# Reshaping a nanobody against a DUF4397 protein

Our target is a DUF4397 domain-containing protein from Histidinibacterium lentulum, or possibly one domain of it. The site is a surface of strands and loops, rich in tyrosines and acidic side chains.

Here is the target: MIEMDDGTFETATRLGPDIIRVTGSYPGDADDGYIVDLARGLYTLVYLDIYDGSPDPSSRATYSFADPAAEMPAPEPDSTVTLDVIGLDSGGIFTETQTYSFGPAYDLDIGGCSYAAIDVEVVYGDLVNEVEVYTLLTDLSFSVLTAYDDEFGQDAYRPVRIFLP

And here is the starting nanobody: EVQLVESGGGLVQAGGSLRLSCVASGIELSNFYNAWYRQPPGNERDWVATIRLYITRYADSVKGRFTVSRDNAKNTLYLQMNSLEPEDTATYYCWDYRNDIWGQGTLVTVSS

Backbone model:
């Protein structure tokens, strides 16, 4: 479980050797949240909203990548990869190019403990002004949104605690 | 016919609240970027809020007062507007990035 500075909690459950399920909850809202299935702790495979305590099937998004989870790009510091994705959500079938820019490796202090980390900038299609930044904790194979940059400014989010089983 | 239709605008006193709805028809709303913009009288259209999946973003002028949400079961995008100020007076538009479609707008008037 990871706690963010805005009070958001995310809990990870392993679904397979290369796939985790992240369940997120919002501060002050026991019944609403989200589910994200991640390949290699980074690549979104499935998304669902949690509404009134239950997953909402109408919110489901699925993303199909060319390679199985085990063969998707490993996080290489200072590298960039572009993936062609076929998705399906409530709006129908779509194609999407996802560009992942991996920053340098560094140590991130969370709650007095040090974690190996890489920041990953994600851009969808040619929307170069809409940058989502995820911090990948490489030894945990787990990532969280830590910034969002666009033409209107930047929001930042900071992990404050990690609870390991 | 593919369209986005906003509703829920009206006249409200300063400090009041309104909930805007944007209902899609002819398409189903996606989980990609959807946004609210507003156009104050005599001014350019300004960004208000954006949502993709669970990620929400807000203009500084509305942070803490406005909340964007999406209900895919109802094919609807919402904007909950609290603590309204006269400066919030504008025509509010919803926008679907994937299809590049705008609604026709709903007028919000905040009186002092």
């Amino acid at each position: 479980m990871i706690e963010m500075d805005d009070g958001t909690f995310e809990t990870a459950t392993r679904l397979g050797p290369d796939i985790i399920r992240v369940t997120g909850s919002y501060p002050g809202d026991a019944d609403d949240g989200y589910i994200v299935d991640l390949a290699r702790g980074l690549y979104t495979l499935v998304y669902l909203d949690i509404y009134d305590g239950s997953p909402d099937p109408s919110s489901r998004a699925t993303y199909s990548f060319a390679d199985p989870a085990a063969e998707m790009p490993a996080p290489e510091p200072d590298s960039t990869v572009t993936l062609d994705v076929i998705g399906l959500d409530s709006g129908g079938i779509f194609t999407e190019t996802q560009t992942y820019s991996f920053g340098p490796a560094y140590d991130l202090d969370i709650g007095g403990c040090s974690y190996a980390a890489i920041d990953v900038e994600v851009v969808y299609g040619d929307l170069v002004n809409e940058v989502e930044v995820y911090t990948l904790l490489t030894d945990l194979s787990f990532s969280v949104l830590t910034a969002y940059d666009d033409e209107f400014g930047q929001d930042a989010y900071r992990p404050v605690r990690i609870f390991l089983p | 016919e593919v369209q986005l239709v906003e509703s829920g605008g009206g006249l409200v006193q300063a400090g009041g609240s309104l909930r805007l709805s944007c209902v899609a028809s002819g398409i189903e709303l996606s989980n990609f970027y959807n946004a609210w913009y507003r156009q104050p009288p005599g001014n350019e259209r300004d960004w208000v809020a954006t949502i993709r999946l669970y990620i929400t973003r807000y203009a500084d002028s509305v942070k803490g007062r406005f909340t964007v949400s999406r209900d895919n079961a109802k094919n609807t995008l919402y904007l909950q507007m609290n603590s309204l100020e006269p400066e919030d007076t504008a025509t509010y538009y919803c926008w679907d990035y994937r299809n590049d479609i705008w609604g026709q707008g709903t007028l919000v008037t905040v009186s002092s």

Residues are numbered sequentially along each chain, with no antibody numbering scheme. Every structure and outcome here is a computer prediction, and nothing has been measured. Each variant is built on the best design so far, the working design, and compared with it.

## L53P

L53P, in CDR2, is predicted to bind far worse. The binder's leucine rests against target Y47, and with proline the model finds no reliable placement for the nanobody. Proline shortens the side chain and constrains the backbone, so it may disturb the whole loop. We keep leucine.

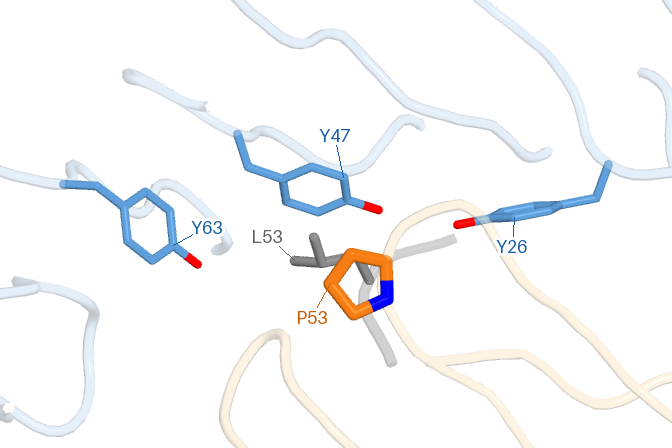
L53P near target Y26, Y47 and Y63, with the old side chain gray, the new one orange and target residues blue. In every panel, a dashed line is a polar contact in that particular model; the text counts only contacts that most of the models share.

## Y33F

With Y33F, in CDR1, predicted binding is worse. The tyrosine lies against target L127 and Y148 and hydrogen-bonds to E132, whereas phenylalanine keeps only the L127 contact. The missing hydroxyl probably both engages the acid and positions the ring. Tyrosine stays.

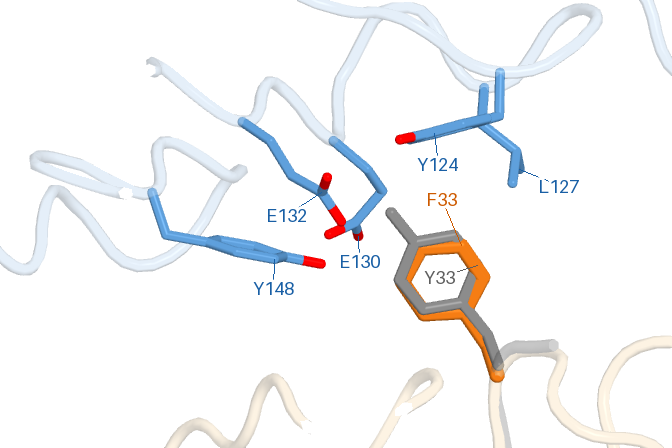
Y33F with target Y124, L127, E132 and Y148.

## F32G

Next door, F32G is predicted to bind much worse. The ring covers target Y124 and L127, while glycine makes no lasting contact. Binder E28 and S30 gain contacts around target D89 to G91, but L29, N31 and Y33 lose hydrogen bonds. The phenylalanine, which we retain, seems to brace CDR1 as well as bury surface.

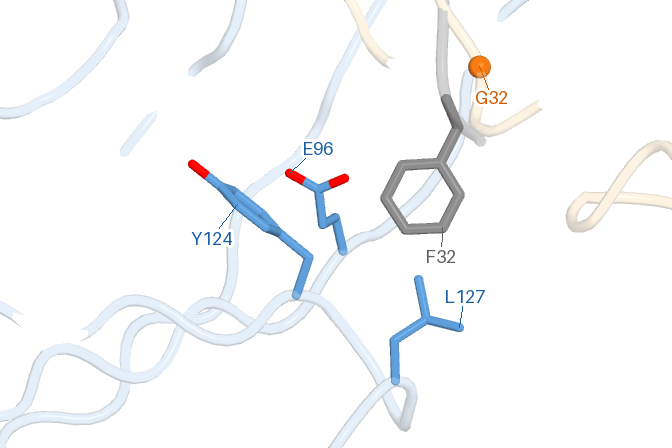
F32G with target E96, Y124 and L127.

## R52N

R52N, in CDR2, gives far worse predicted binding. The arginine lies along target Y124, hydrogen-bonds to it and forms a salt bridge with E132. Asparagine is polar but short and neutral, and the complex becomes uncertain. Lost reach and lost charge are both plausible causes.

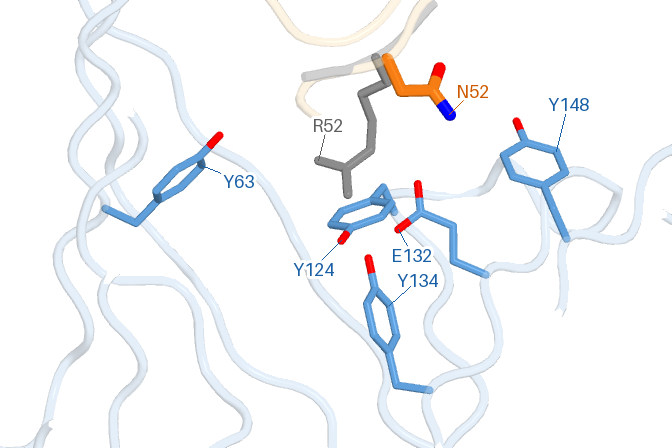
R52N laid onto the earlier design's pose, with target Y124, E132 and Y148.

## R57T

The CDR2 replacement R57T is predicted to bind far worse. This arginine leans on target Y148 and pairs with the acids D150 and D155. Threonine is too short and lacks the charge to do the same, which may explain why no dependable binding mode emerges.

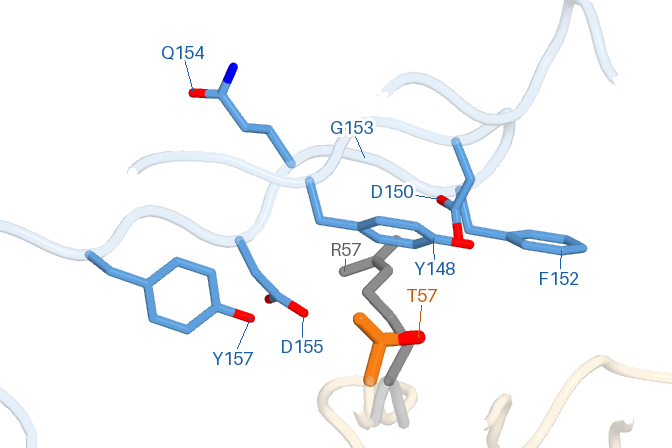
R57T with target Y148, D150 and D155.

## S30D and Y54F

Together, S30D in CDR1 and Y54F in CDR2 are predicted to bind much worse. The serine only grazes target D89, S90 and G91. The tyrosine sits among target Y26, Y34, V36 and Y47, with a backbone hydrogen bond to Y47. The variant has no trustworthy placement, so we cannot separate the added charge from the lost hydroxyl. The starting sequence remains our working design.

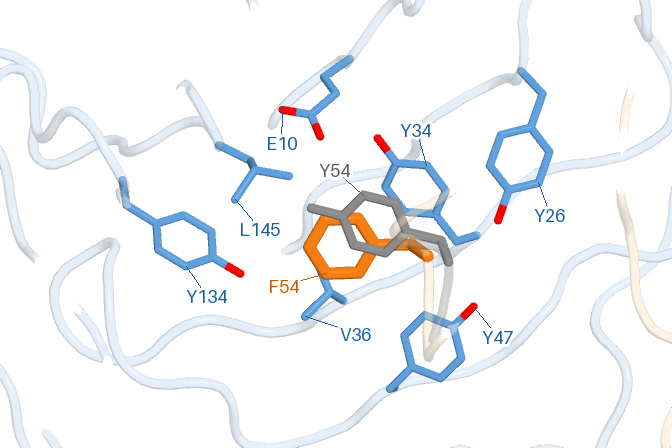
Y54F with target Y26, Y34, V36 and Y47.

## R52M

For R52M, the prediction is far worse binding. Methionine is long and flexible, but cannot replace arginine's salt bridge to target E132 or donate its hydrogen bond to Y124. The model cannot settle on a complex, suggesting that a long side chain is not enough.

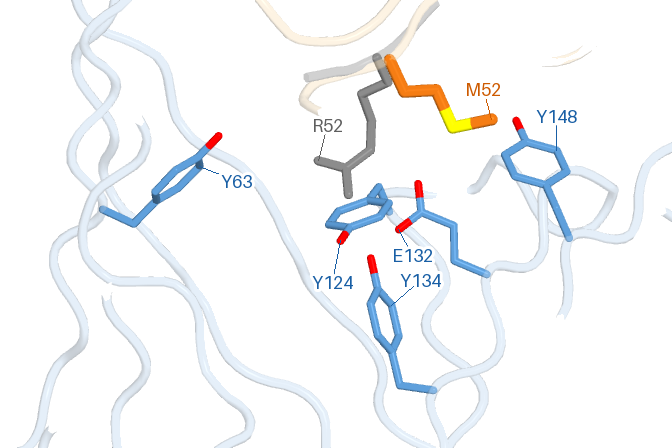
R52M laid onto the earlier design's pose, with target Y124, E132 and Y134.

## R52Y

R52Y is also predicted to bind far worse, again without a convincing arrangement. Tyrosine offers a flat surface and a hydrogen-bond donor, but no charge to meet target E132. Every replacement tried here is neutral, so arginine's positive charge, delivered at the right distance, is the likeliest requirement. We keep it.

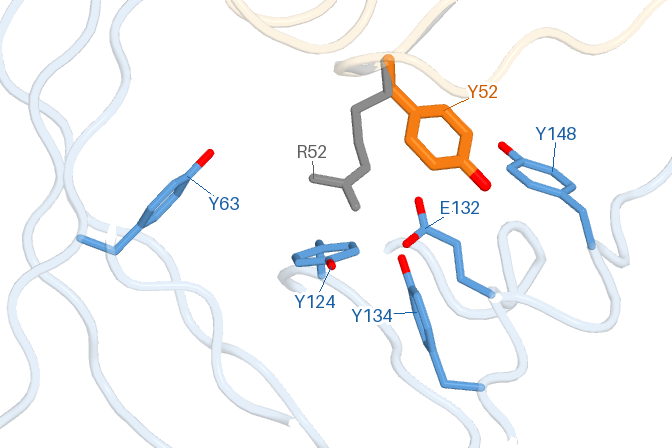
R52Y laid onto the earlier design's pose, with target Y63, Y124 and E132.

## Y54H

Y54H is predicted to bind better and becomes the working design. Histidine keeps the contacts with target Y26, Y34 and Y47 and the backbone hydrogen bond to Y47, giving up V36. A smaller polar ring may sit more comfortably among these tyrosines, though the contacts alone do not explain the gain.

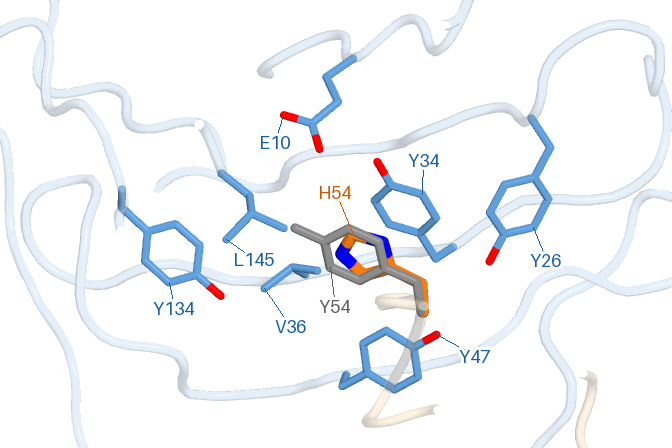
Y54H with target Y26, Y34, V36 and Y47.

## N31T and Y97K

Combining N31T in CDR1 with Y97K in CDR3 leaves predicted binding about the same. Threonine keeps the backbone hydrogen bond to target D89 and trades asparagine's bond to the S59 backbone for another to D89. Lysine preserves tyrosine's contact with target L127 and adds a salt bridge to E130. The effects may cancel or both be small, and neither replacement is carried forward.

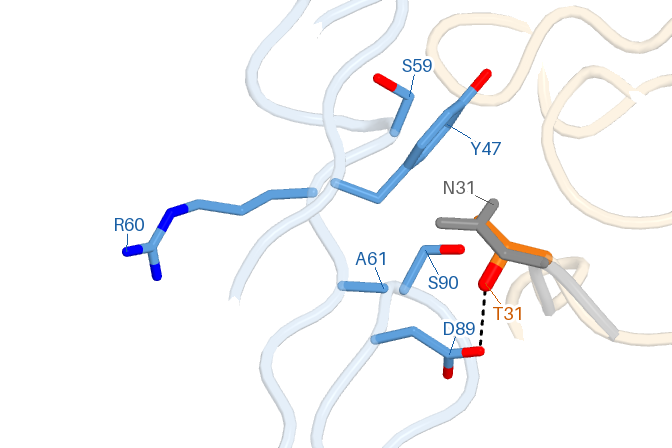
N31T with target S59, A61, D89 and S90.

## L29E and R57G

L29E in CDR1, paired with R57G, is predicted to bind far worse. Position 29 keeps its backbone hydrogen bond to target S90, but glycine loses arginine's salt bridges and merely brushes target Y148 and D155. The nanobody shifts, breaking the links from binder R70 to target D49 and binder N72 to target S90. Given R57T, losing the arginine could suffice, although the glutamate may contribute.

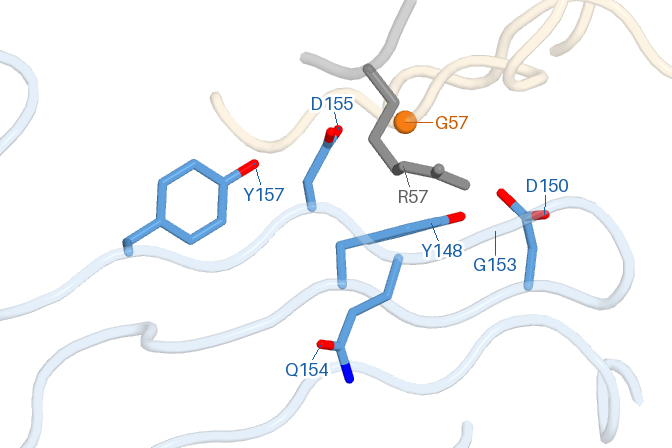
R57G with target Y148, D150 and D155.

## L29M and H54Y

Predicted binding is much worse with L29M and H54Y. Methionine loses the backbone hydrogen bond to target S90. The restored tyrosine touches target V36 instead of Y26, keeping Y34 and Y47, while binder Y33 switches its hydrogen bond from target E132 to E130. Undoing Y54H probably accounts for part of the drop, and a disturbed CDR1 may add to it. Both replacements are discarded.

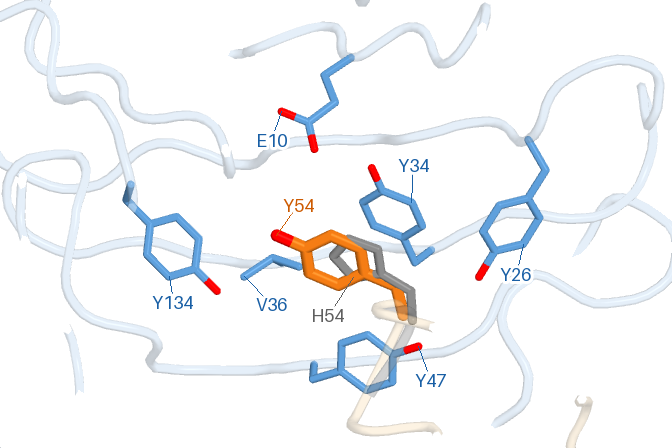
H54Y with target Y26, Y34, V36 and Y47.

## Y33P and R98E

Y33P, together with R98E in CDR3, is predicted to bind far worse. Proline still touches target L127 but loses Y148 and the hydrogen bond to E132. Arginine 98 pairs with target D89 and rests on F94, whereas glutamate puts a like charge beside D89. Binder F32 also leaves target Y124 and L127 for F94, and binder R52 loses its hydrogen bond to Y124. Either replacement could be costly, and we keep neither.

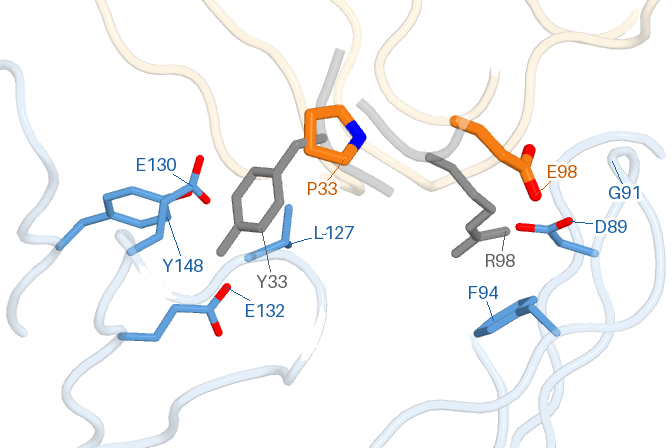
Y33P and R98E with target D89, F94, L127, E132 and Y148.

## I55L and Y58L

The CDR2 pair I55L and Y58L makes little difference to predicted binding. Isoleucine touches target L145 and Y148, while leucine, equally hydrophobic but differently branched, touches only L145. Binder position 58 hardly reaches target D155 with either side chain. The working design is unchanged.

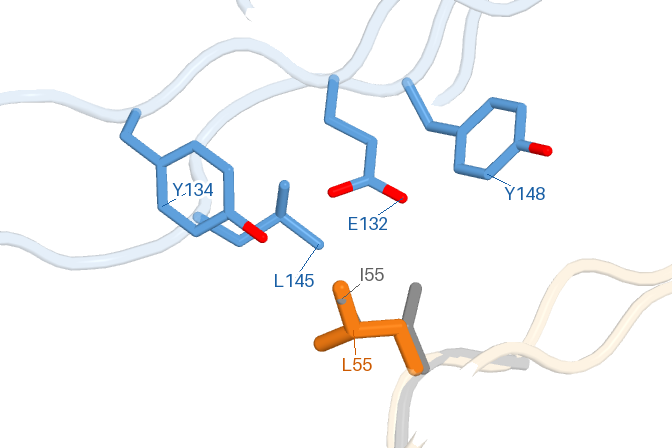
I55L with target L145 and Y148.

## Y58L and Y97K

Put Y58L with Y97K, and the variant is predicted to bind better. Leucine remains marginal to target D155, while lysine keeps the L127 contact and forms the salt bridge with E130. Binder Y33 also gains contact with target Y124 and E130, and binder R57 sits closer against D150. The new charge pair is an appealing explanation, but neither replacement is tested alone, and each has appeared in a pair with no net effect. Both enter the working design.

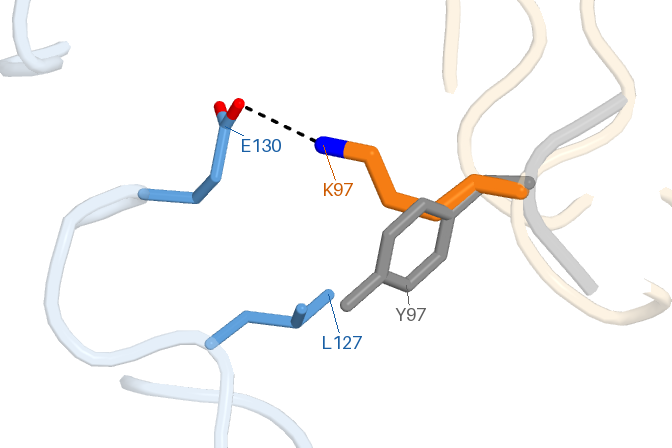
Y97K with target L127 and E130.

## S30D and N31Q

S30D with N31Q is predicted to bind better, and both are carried forward. Aspartate, like serine, only skims target D89 to G91. Glutamine keeps the hydrogen bonds to the target's S59 backbone and D89, and its longer side chain now lies against Y47, A61 and D89. Meanwhile, binder E28 loses contact with target S90, and binder R57 eases off D150 while keeping that salt bridge. Glutamine's reach is a plausible, though not isolated, cause. Since D30 is tolerated here, Y54F looks the likelier source of the earlier loss.

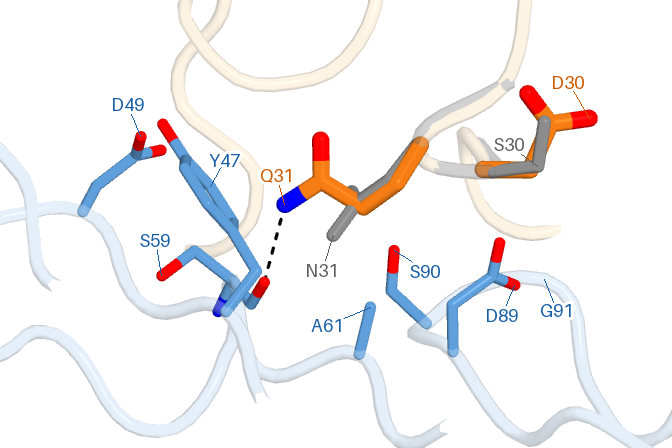
N31Q and S30D with target Y47, S59, A61 and D89.

## Q31P and R57N

Q31P combined with R57N is predicted to bind far worse, with no reliable complex to inspect. Proline has neither glutamine's reach nor a backbone NH to donate. Asparagine removes the charge from an arginine that now pairs with target D150 and D155, lies against Y148 and hydrogen-bonds to the G153 backbone. Either loss could matter, and the working design stands.

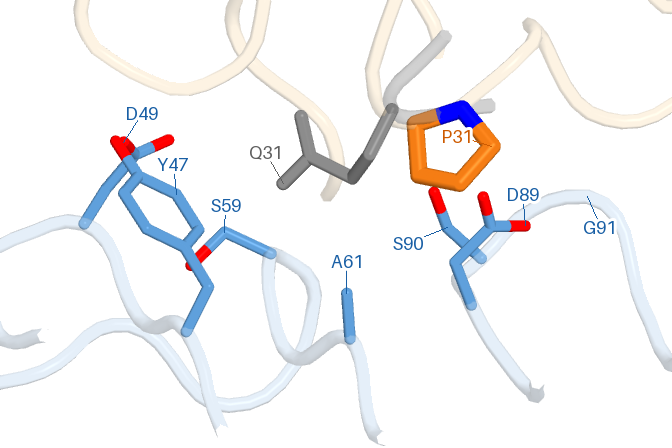
Q31P laid onto the earlier design's pose, with target Y47, S59, A61 and D89.

## The resulting design

The best design carries S30D, N31Q, Y54H, Y58L and Y97K. It is predicted to bind far better than the start, with a confidently modelled interface.

Its sequence is: EVQLVESGGGLVQAGGSLRLSCVASGIELDQFYNAWYRQPPGNERDWVATIRLHITRLADSVKGRFTVSRDNAKNTLYLQMNSLEPEDTATYYCWDKRNDIWGQGTLVTVSS

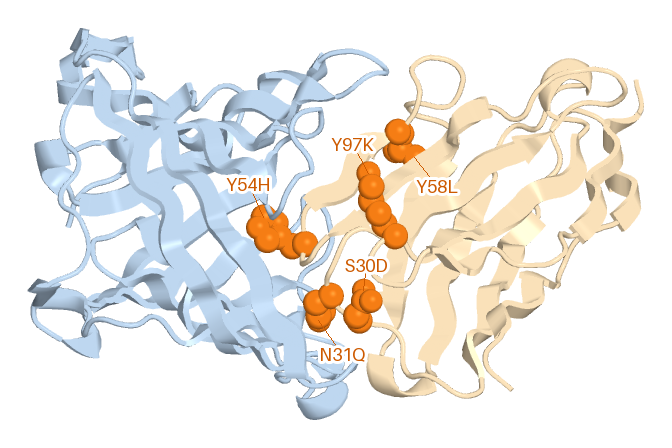
The final complex, with the target pale blue, the binder pale orange and side chains that differ from the start as orange spheres.

## What this target wants from a binder

The predictions favor long, positively charged side chains facing the target's acids. The clearest cases are binder R52, against target E132 and Y124, and binder R57, against D150, D155 and Y148. Binder K97 and R98 follow the same pattern at target E130 and D89, though their evidence comes from paired replacements.

They also favor aromatic rings in CDR1: F32 over target Y124 and L127, and Y33 with its hydroxyl on target E132. Among the target's Y26, Y34 and Y47, histidine at binder position 54 is preferred to tyrosine, with L53 alongside. Glutamine at 31 appears to suit the stretch between target S59 and D89, while positions 30, 55 and 58 seem more forgiving.

The predictions argue against neutral residues at 52 or 57, stripping the ring from 32 or the hydroxyl from 33, and proline at 53. With less certainty, they also discourage proline at 31 or 33, phenylalanine at 54, changes to L29, and an acid at 98 facing target D89.